The target was V-type ATP synthase subunit F from Eubacteriales.

Target sequence: MRIYLISDSHDTFVGMRLSGIKGVLVNSASEAEEEINSILRDKEVGIIVLTERLSSQLKNLVDDIKLNRDLPLIVEIPNRHGSIKDKDYITGYIKESIGIRI

Starting minibinder sequence: SAVDDLFDGLDEIDDNIDDRDAAIDATLRVGRRADRTYPDDPEVLDTIFAQLRIILSALARPGREPFRDAIRQTVEAIRRFIRIVEAR

Co-folded model of the target and the binder:
């Protein structure tokens, strides 16, 4: 099972690639949609990681995947680096990933 | 050291991978340790927390057995990233 990142953020793409997580940097929601559809056809990708902006722009496609398929799992990550002045950024980030209130 | 505590936390995720609640708790501990270890490095924290979100999302999924290898891969990705950061 493979993890694949689709990002509209250069910094997100670089950090995840340094970690060894494969992905693509896209310039539009249309490019992201093409990548998702390619994954759905012929790839053994079990987890798609999307930036929140792309997920929002592709809401109908993302909702269709979540509702009608067992795989892939869609994981949404924030587009922007948190401000270090925002004390709740990191806690909120984790809470949103699993829907737990802290 | 704070970095040693961070690696210990990552090992706890691997060690508890068959106990969903324990693995979730270990993953949240890693998040708190990362915040303490890199308090002034938001790009490092964002990269680690994106990967912790992958782990938590997979652990929470009903029928989680297929995601076991993906969780372990993501834990190793965090280890790799920390080694790169510490080698700077």
């Amino acid at each position: 099972m493979r993890i694949y990142l689709i990002s509209d953020s250069h910094d997100t793409f670089v950090g995840m690639r340094l970690s060894g997580i494969k992905g693509v940097l896209v310039n539009s929601a249309s490019e992201a949609e093409e990548e998702i559809n390619s994954i759905l056809r012929d790839k053994e990708v079990g987890i798609i990681v999307l930036t929140e902006r792309l997920s929002s722009q592709l809401k109908n496609l993302v909702d269709d995947i979540k509702l009608n398929r067992d795989l892939p799992l869609i994981v949404e990550i924030p587009n922007r680096h948190g401000s270090i002045k925002d004390k709740d950024y990191i806690t909120g980030y984790i809470k949103e990933s699993i829907g737990i209130r802290i | 050291s704070a970095v040693d505590d961070l690696f210990d936390g990552l090992d706890e995720i691997d060690d508890n991978i068959d106990d969903r609640d324990a693995a979730i708790d270990a993953t949240l501990r890693v998040g708190r340790r990362a915040d303490r270890t890199y308090p002034d490095d938001p790009e490092v924290l964002d990269t680690i927390f994106a990967q912790l979100r992958i782990i938590l999302s997979a652990l929470a999924r009903p029928g989680r057995e297929p995601f076991r290898d993906a969780i372990r891969q993501t834990v190793e990705a965090i280890r790799r990233f920390i080694r790169i950061v510490e080698a700077r």

All structures, and all judgments of whether an edit strengthened, weakened or preserved binding, were computed rather than measured.

In trial 1, the S57T/F81H variant was predicted to bind worse than the starting design, which served as the reference. On binder helix 3, T57 kept the serine's contact with target V75 and added L73. On helix 4, H81 only grazed target S19, against which the phenylalanine had packed, and binder Q51 lost target I21. Looser packing around S19 may have been responsible, but the edits were not separated.

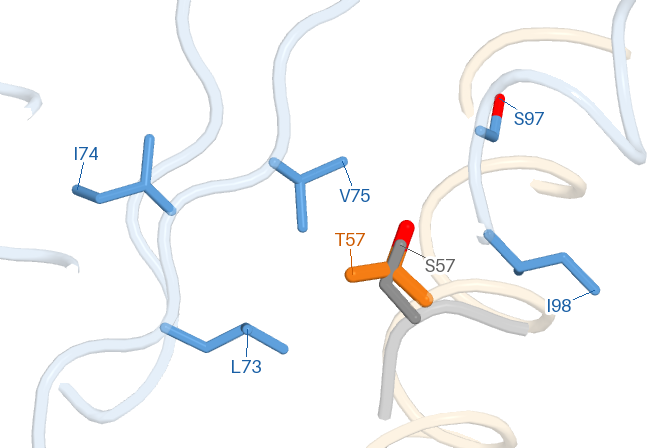
S57T is shown with target L73, V75 and I98, with the old side chain in gray, the new one in orange and target residues in blue. These views use one predicted model apiece and draw its polar contacts as dashes; the description keeps to bonds found in a majority of the models.

Benchmarked against the reference, S57T/R61L (trial 2) ranked far lower for predicted binding. Binder loop residue R61 had hydrogen-bonded to the backbone of target D70 and rested against L73. A leucine side chain cannot make that bond, but the variant could not be placed reliably on the target, so its contacts were unknown.

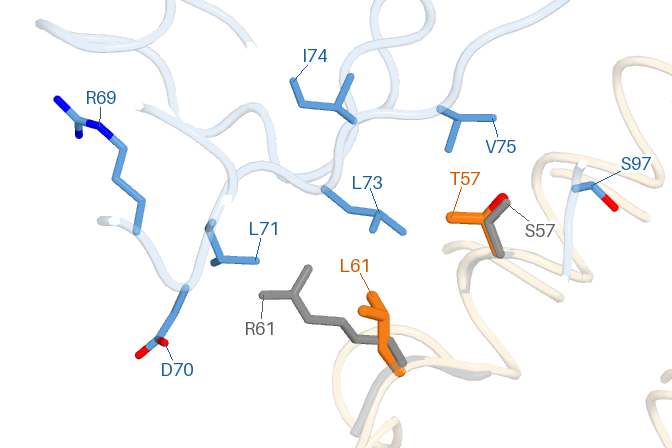
S57T/R61L is overlaid on the earlier design's pose, beside target D70, L73 and V75.

For Q51L (trial 3), the computed binding outlook was negative. On binder helix 3, Q51 had lain against target M16 and I21 while hydrogen-bonding to S19. Leucine touched all three but lacked the bond, and binder A50 lost target M16. The serine hydroxyl apparently needed a polar partner despite its nonpolar surroundings.

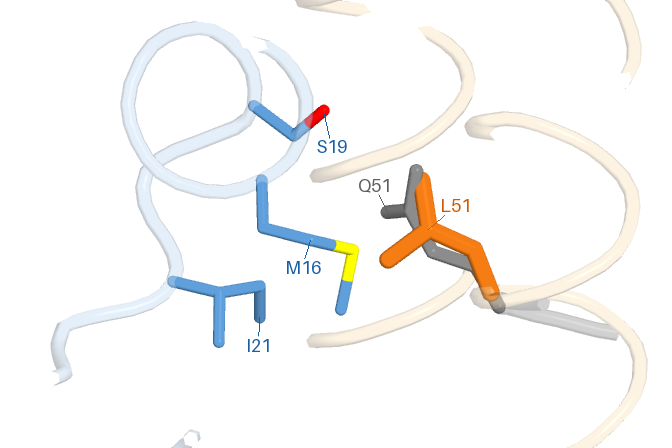
Q51L is shown with target M16, S19 and I21.

The A77K/I84Y variant (trial 4) looked, in the model, like a far worse binder than the reference. On binder helix 4, A77 had fitted against target S19 and I21, and binder I84 against target L18. The larger replacements may have crowded this surface, although no dependable bound structure was available to show it.

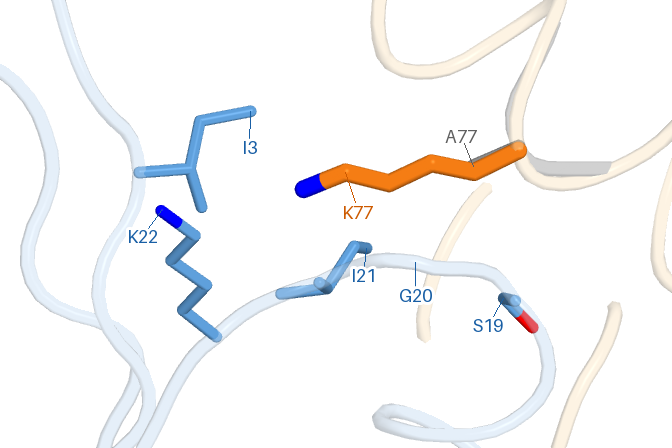
A77K is overlaid on the earlier design's pose, beside target S19, G20 and I21.

For R61E/A77L (trial 5), the interface was predicted to be far weaker. Binder E61 stayed against target L73 but lost the bond to the D70 backbone, while binder L77 met target G20 and I21 instead of S19 and I21. The binder shifted, separating its A70 from target I3 and its I84 from target L18. Either added bulk or a negative charge near target D70 could have contributed.

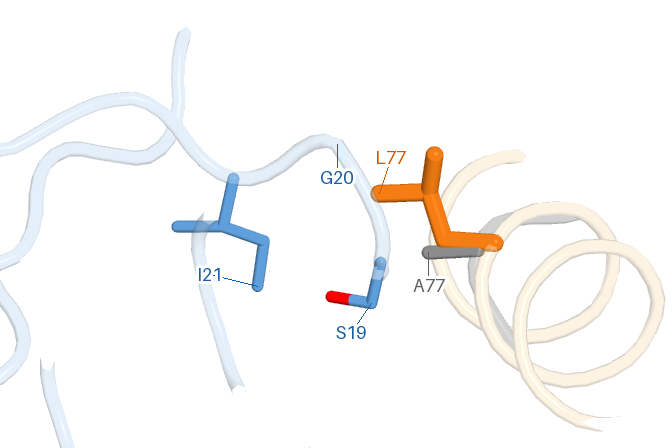
A77L is shown with target S19, G20 and I21.

Compared with the reference, A50D/F81Y (trial 6) ranked higher for predicted binding. On binder helix 3, A50 had touched target M16 and I77. The aspartate kept I77 and formed a salt bridge with target R80 and a hydrogen bond with target Y93. Binder Y81 reached target L18 as well as S19. Elsewhere, binder L28 gained target I98, and binder D46 and R53 hydrogen-bonded to the target's R80 backbone and S97, respectively. Both charge pairing and broader aromatic packing plausibly helped, and the pair was carried forward as the new reference.

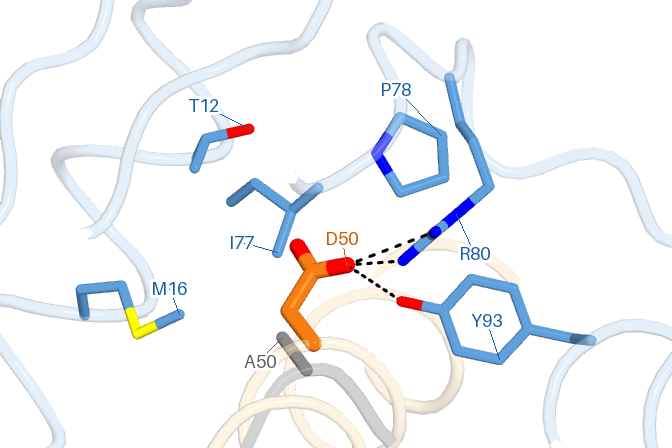
A50D is shown with target M16, I77, R80 and Y93.

For Q51L on this background (trial 7), the predicted outlook was strongly negative. Leucine again preserved packing with target M16 and I21 while giving up the hydrogen bond to S19, and binder R61 lost target L73. The new polar contacts elsewhere did not appear to make that bond dispensable.

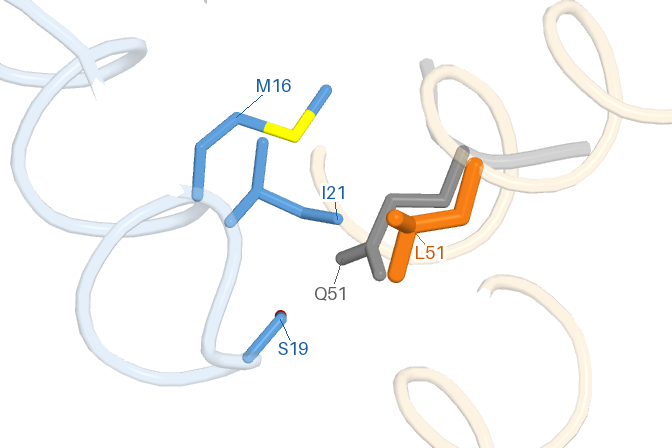
Q51L is shown beside target M16, S19 and I21.

As modelled, R53S/T74V (trial 8) looked like a worse binder than the reference. On binder helix 3, R53 had packed against target E76 and Y93 and hydrogen-bonded to the E76 backbone and S97, whereas serine scarcely reached that surface. Binder L28, D46 and R80 also lost contacts. Binder position 74, on helix 4, only brushed target I3 before and after, so shortening R53 was the likelier cause.

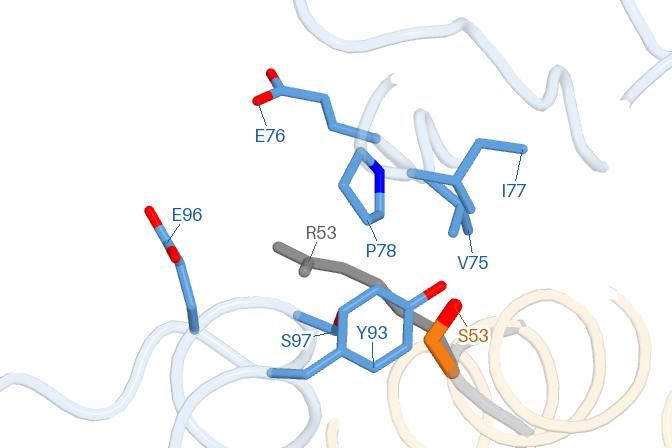
R53S is shown with target E76, Y93 and S97.

For A77L alone (trial 9), the interface was predicted to be weaker. Leucine retained the alanine's contacts with target S19 and I21 and added G20. Binder F49, R53 and I54 gained packing, but the L28 contact and the D46 and R53 hydrogen bonds that the binder had acquired in trial 6 disappeared. This suggested that bulk here disturbed the fit farther along the interface.

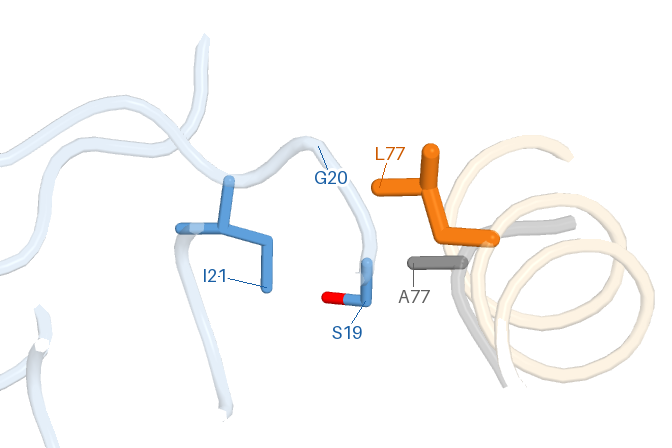
A77L is shown beside target S19, G20 and I21.

Set against the reference, R32E/S57A (trial 10) ranked lower for computed binding. On binder helix 2, R32 had no persistent target contact, and glutamate only skimmed target I90. Binder A57 still touched target V75. Binder R53 gained target I77, but binder L28, D46 and R80 lost contacts with target I98, R80 and S19, respectively. The contacts at the edited sites did not explain the decline.

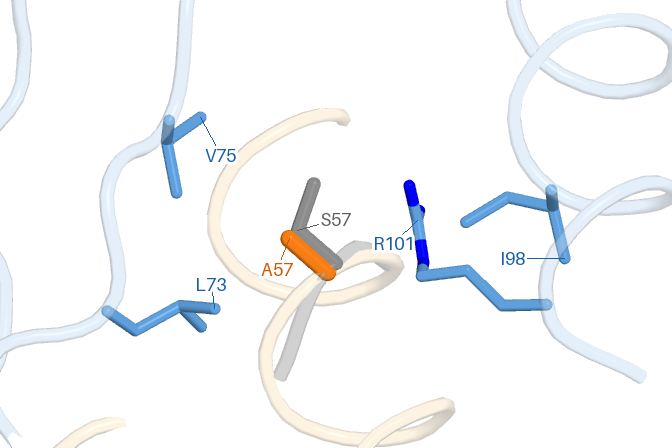
S57A is shown with target L73, V75 and I98.

For D50M/A60Q (trial 11), the predicted binding outlook was roughly neutral. Binder M50 packed against target T12 and I77, giving up the salt bridge to R80 and the hydrogen bond to Y93. Farther along helix 3, binder Q60 reached target I98, where alanine had only grazed I102. New packing may have offset the lost polar contacts, and neither edit was kept.

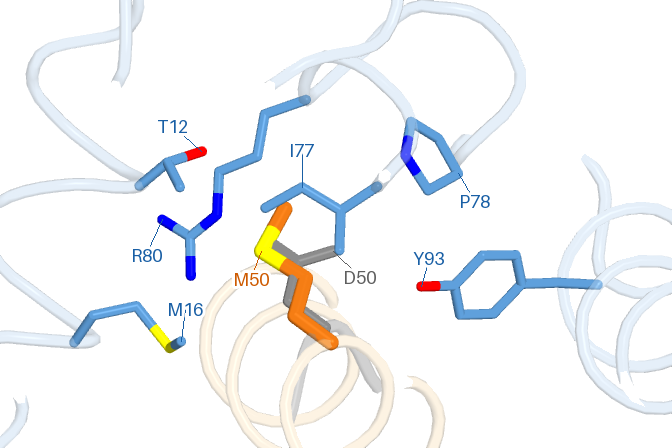
D50M is shown with target T12, I77, R80 and Y93.

The F49D variant (trial 12) looked, by prediction, like a better binder than the reference. On binder helix 3, phenylalanine had packed against target I90 and Y93, whereas aspartate made only glancing contact with target R80, K85 and I90. Binder R53, I54 and A60 gained target I77, I3 and I98, respectively, although binder L28 lost I98 and R53 lost its packing on target E76 and its bond to S97. A negative charge may have suited the nearby basic residues, or the smaller side chain may have let the helix settle. F49D joined the reference.

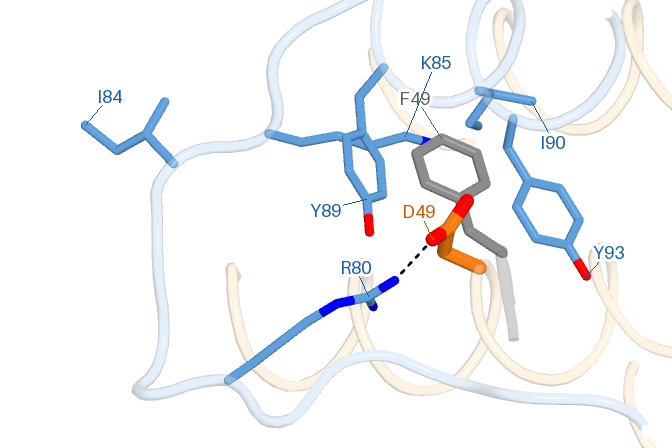
F49D is shown with target R80, K85, I90 and Y93.

For Q51L on the updated reference (trial 13), the interface was predicted to be far weaker. Leucine again contacted target M16, S19 and I21, and no contacts were lost elsewhere. This pointed most directly to the missing S19 hydrogen bond as the cause.

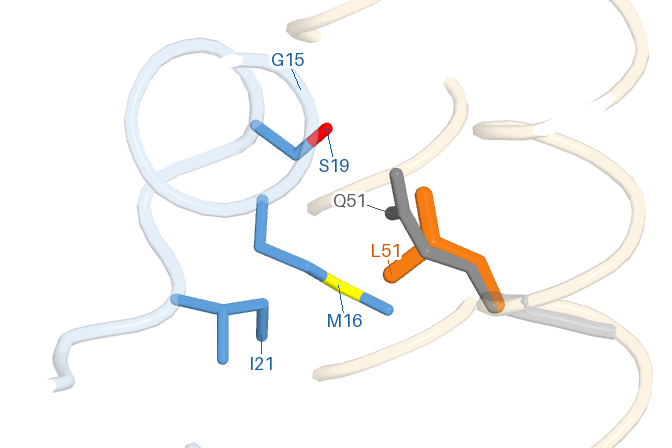
Q51L is shown with target G15, M16, S19 and I21.

Benchmarked against the reference, R61Q/A77S (trial 14) ranked higher for predicted binding. Binder Q61 exchanged the arginine's bond to the target D70 backbone for packing against L73. Binder S77 kept the alanine's contacts with target S19 and I21, consistent with a site suited to small residues. The gain could not be assigned to either edit, and both were carried forward.

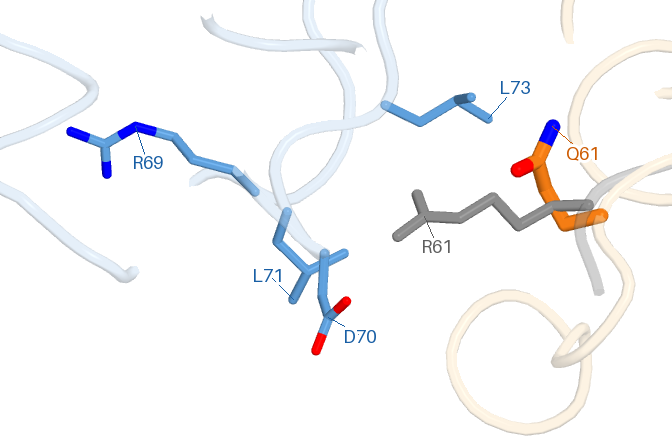
R61Q is shown with target D70, L71 and L73.

For the binder edit R80Q (trial 15), on helix 4, the computed outlook was about neutral. Glutamine preserved the hydrogen bond to the target L18 backbone but not the packing against S19 and G20. Binder R53 and S77 gained bonds to the backbone of target E76 and S19, respectively, while binder Q73 lost its bond to target M1. These changes may have balanced, and the edit was not kept.

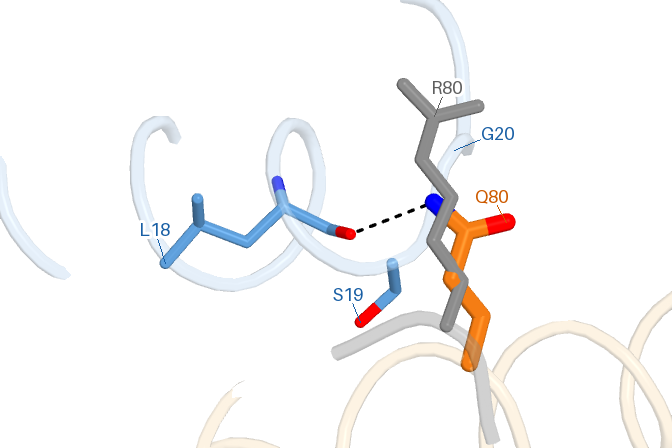
Binder R80Q is shown with target L18, S19 and G20.

In the model, P66A (trial 16) looked like neither a better nor a worse binder than the reference. At this position on binder helix 4, both proline and alanine only brushed target M1, which suggested a peripheral role. The reference was unchanged.

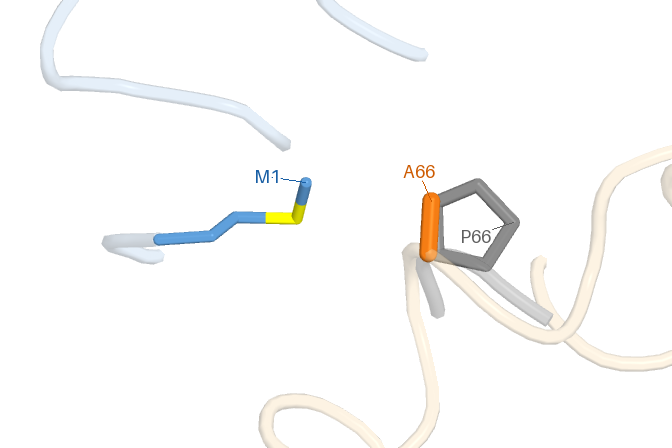
P66A is shown with target M1.

The best design overall was F49D/A50D/R61Q/A77S/F81Y, from trial 14. It ranked far above the starting design for predicted binding, and its interface was modelled with confidence.

Final sequence: SAVDDLFDGLDEIDDNIDDRDAAIDATLRVGRRADRTYPDDPEVLDTIDDQLRIILSALAQPGREPFRDAIRQTVESIRRYIRIVEAR

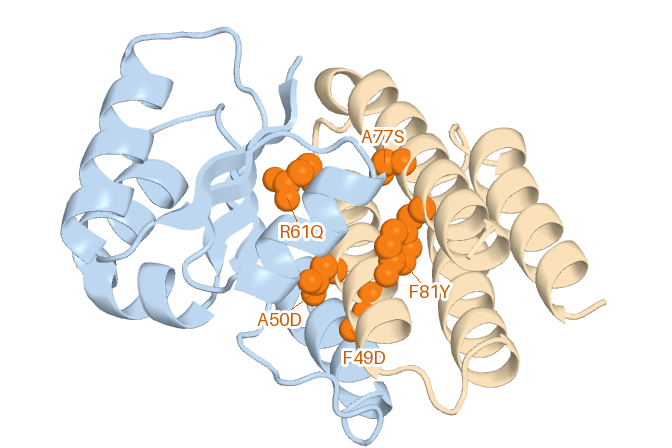
The final complex is shown with the target in pale blue, the binder in pale orange and the side chains that differ from the start as orange spheres.

Overall, the predictions favored a binder whose helix 3 presented acidic side chains to target R80, which formed salt bridges with binder D46, D49 and D50 in the final model. Aspartate was preferred to phenylalanine at binder position 49, although methionine at 50 was tolerated alongside A60Q. The same helix was best served by glutamine at 51, bonded to target S19, and probably by the long arginine at 53, lying against target I77, Y89 and Y93. Binder S57 touched target V75 and bonded to Y93, and its replacements, tested only in pairs, all fared worse. Binder I54 and F67 covered nonpolar target residues, including I3, V49, I47 and L73, but were never varied.

On binder helix 4, the predictions favored a small residue at 77, alanine or serine, against target S19 and I21. Tyrosine at binder position 81 and glutamine at loop position 61 each belonged to a favorable pair, while binder positions 66 and 80 tolerated the edits tried. The clearest things to avoid were leucine in place of the hydrogen-bonding Q51 and bulk at 77, followed, on the evidence of paired edits only, by a short side chain at 53 and leucine or glutamate at 61.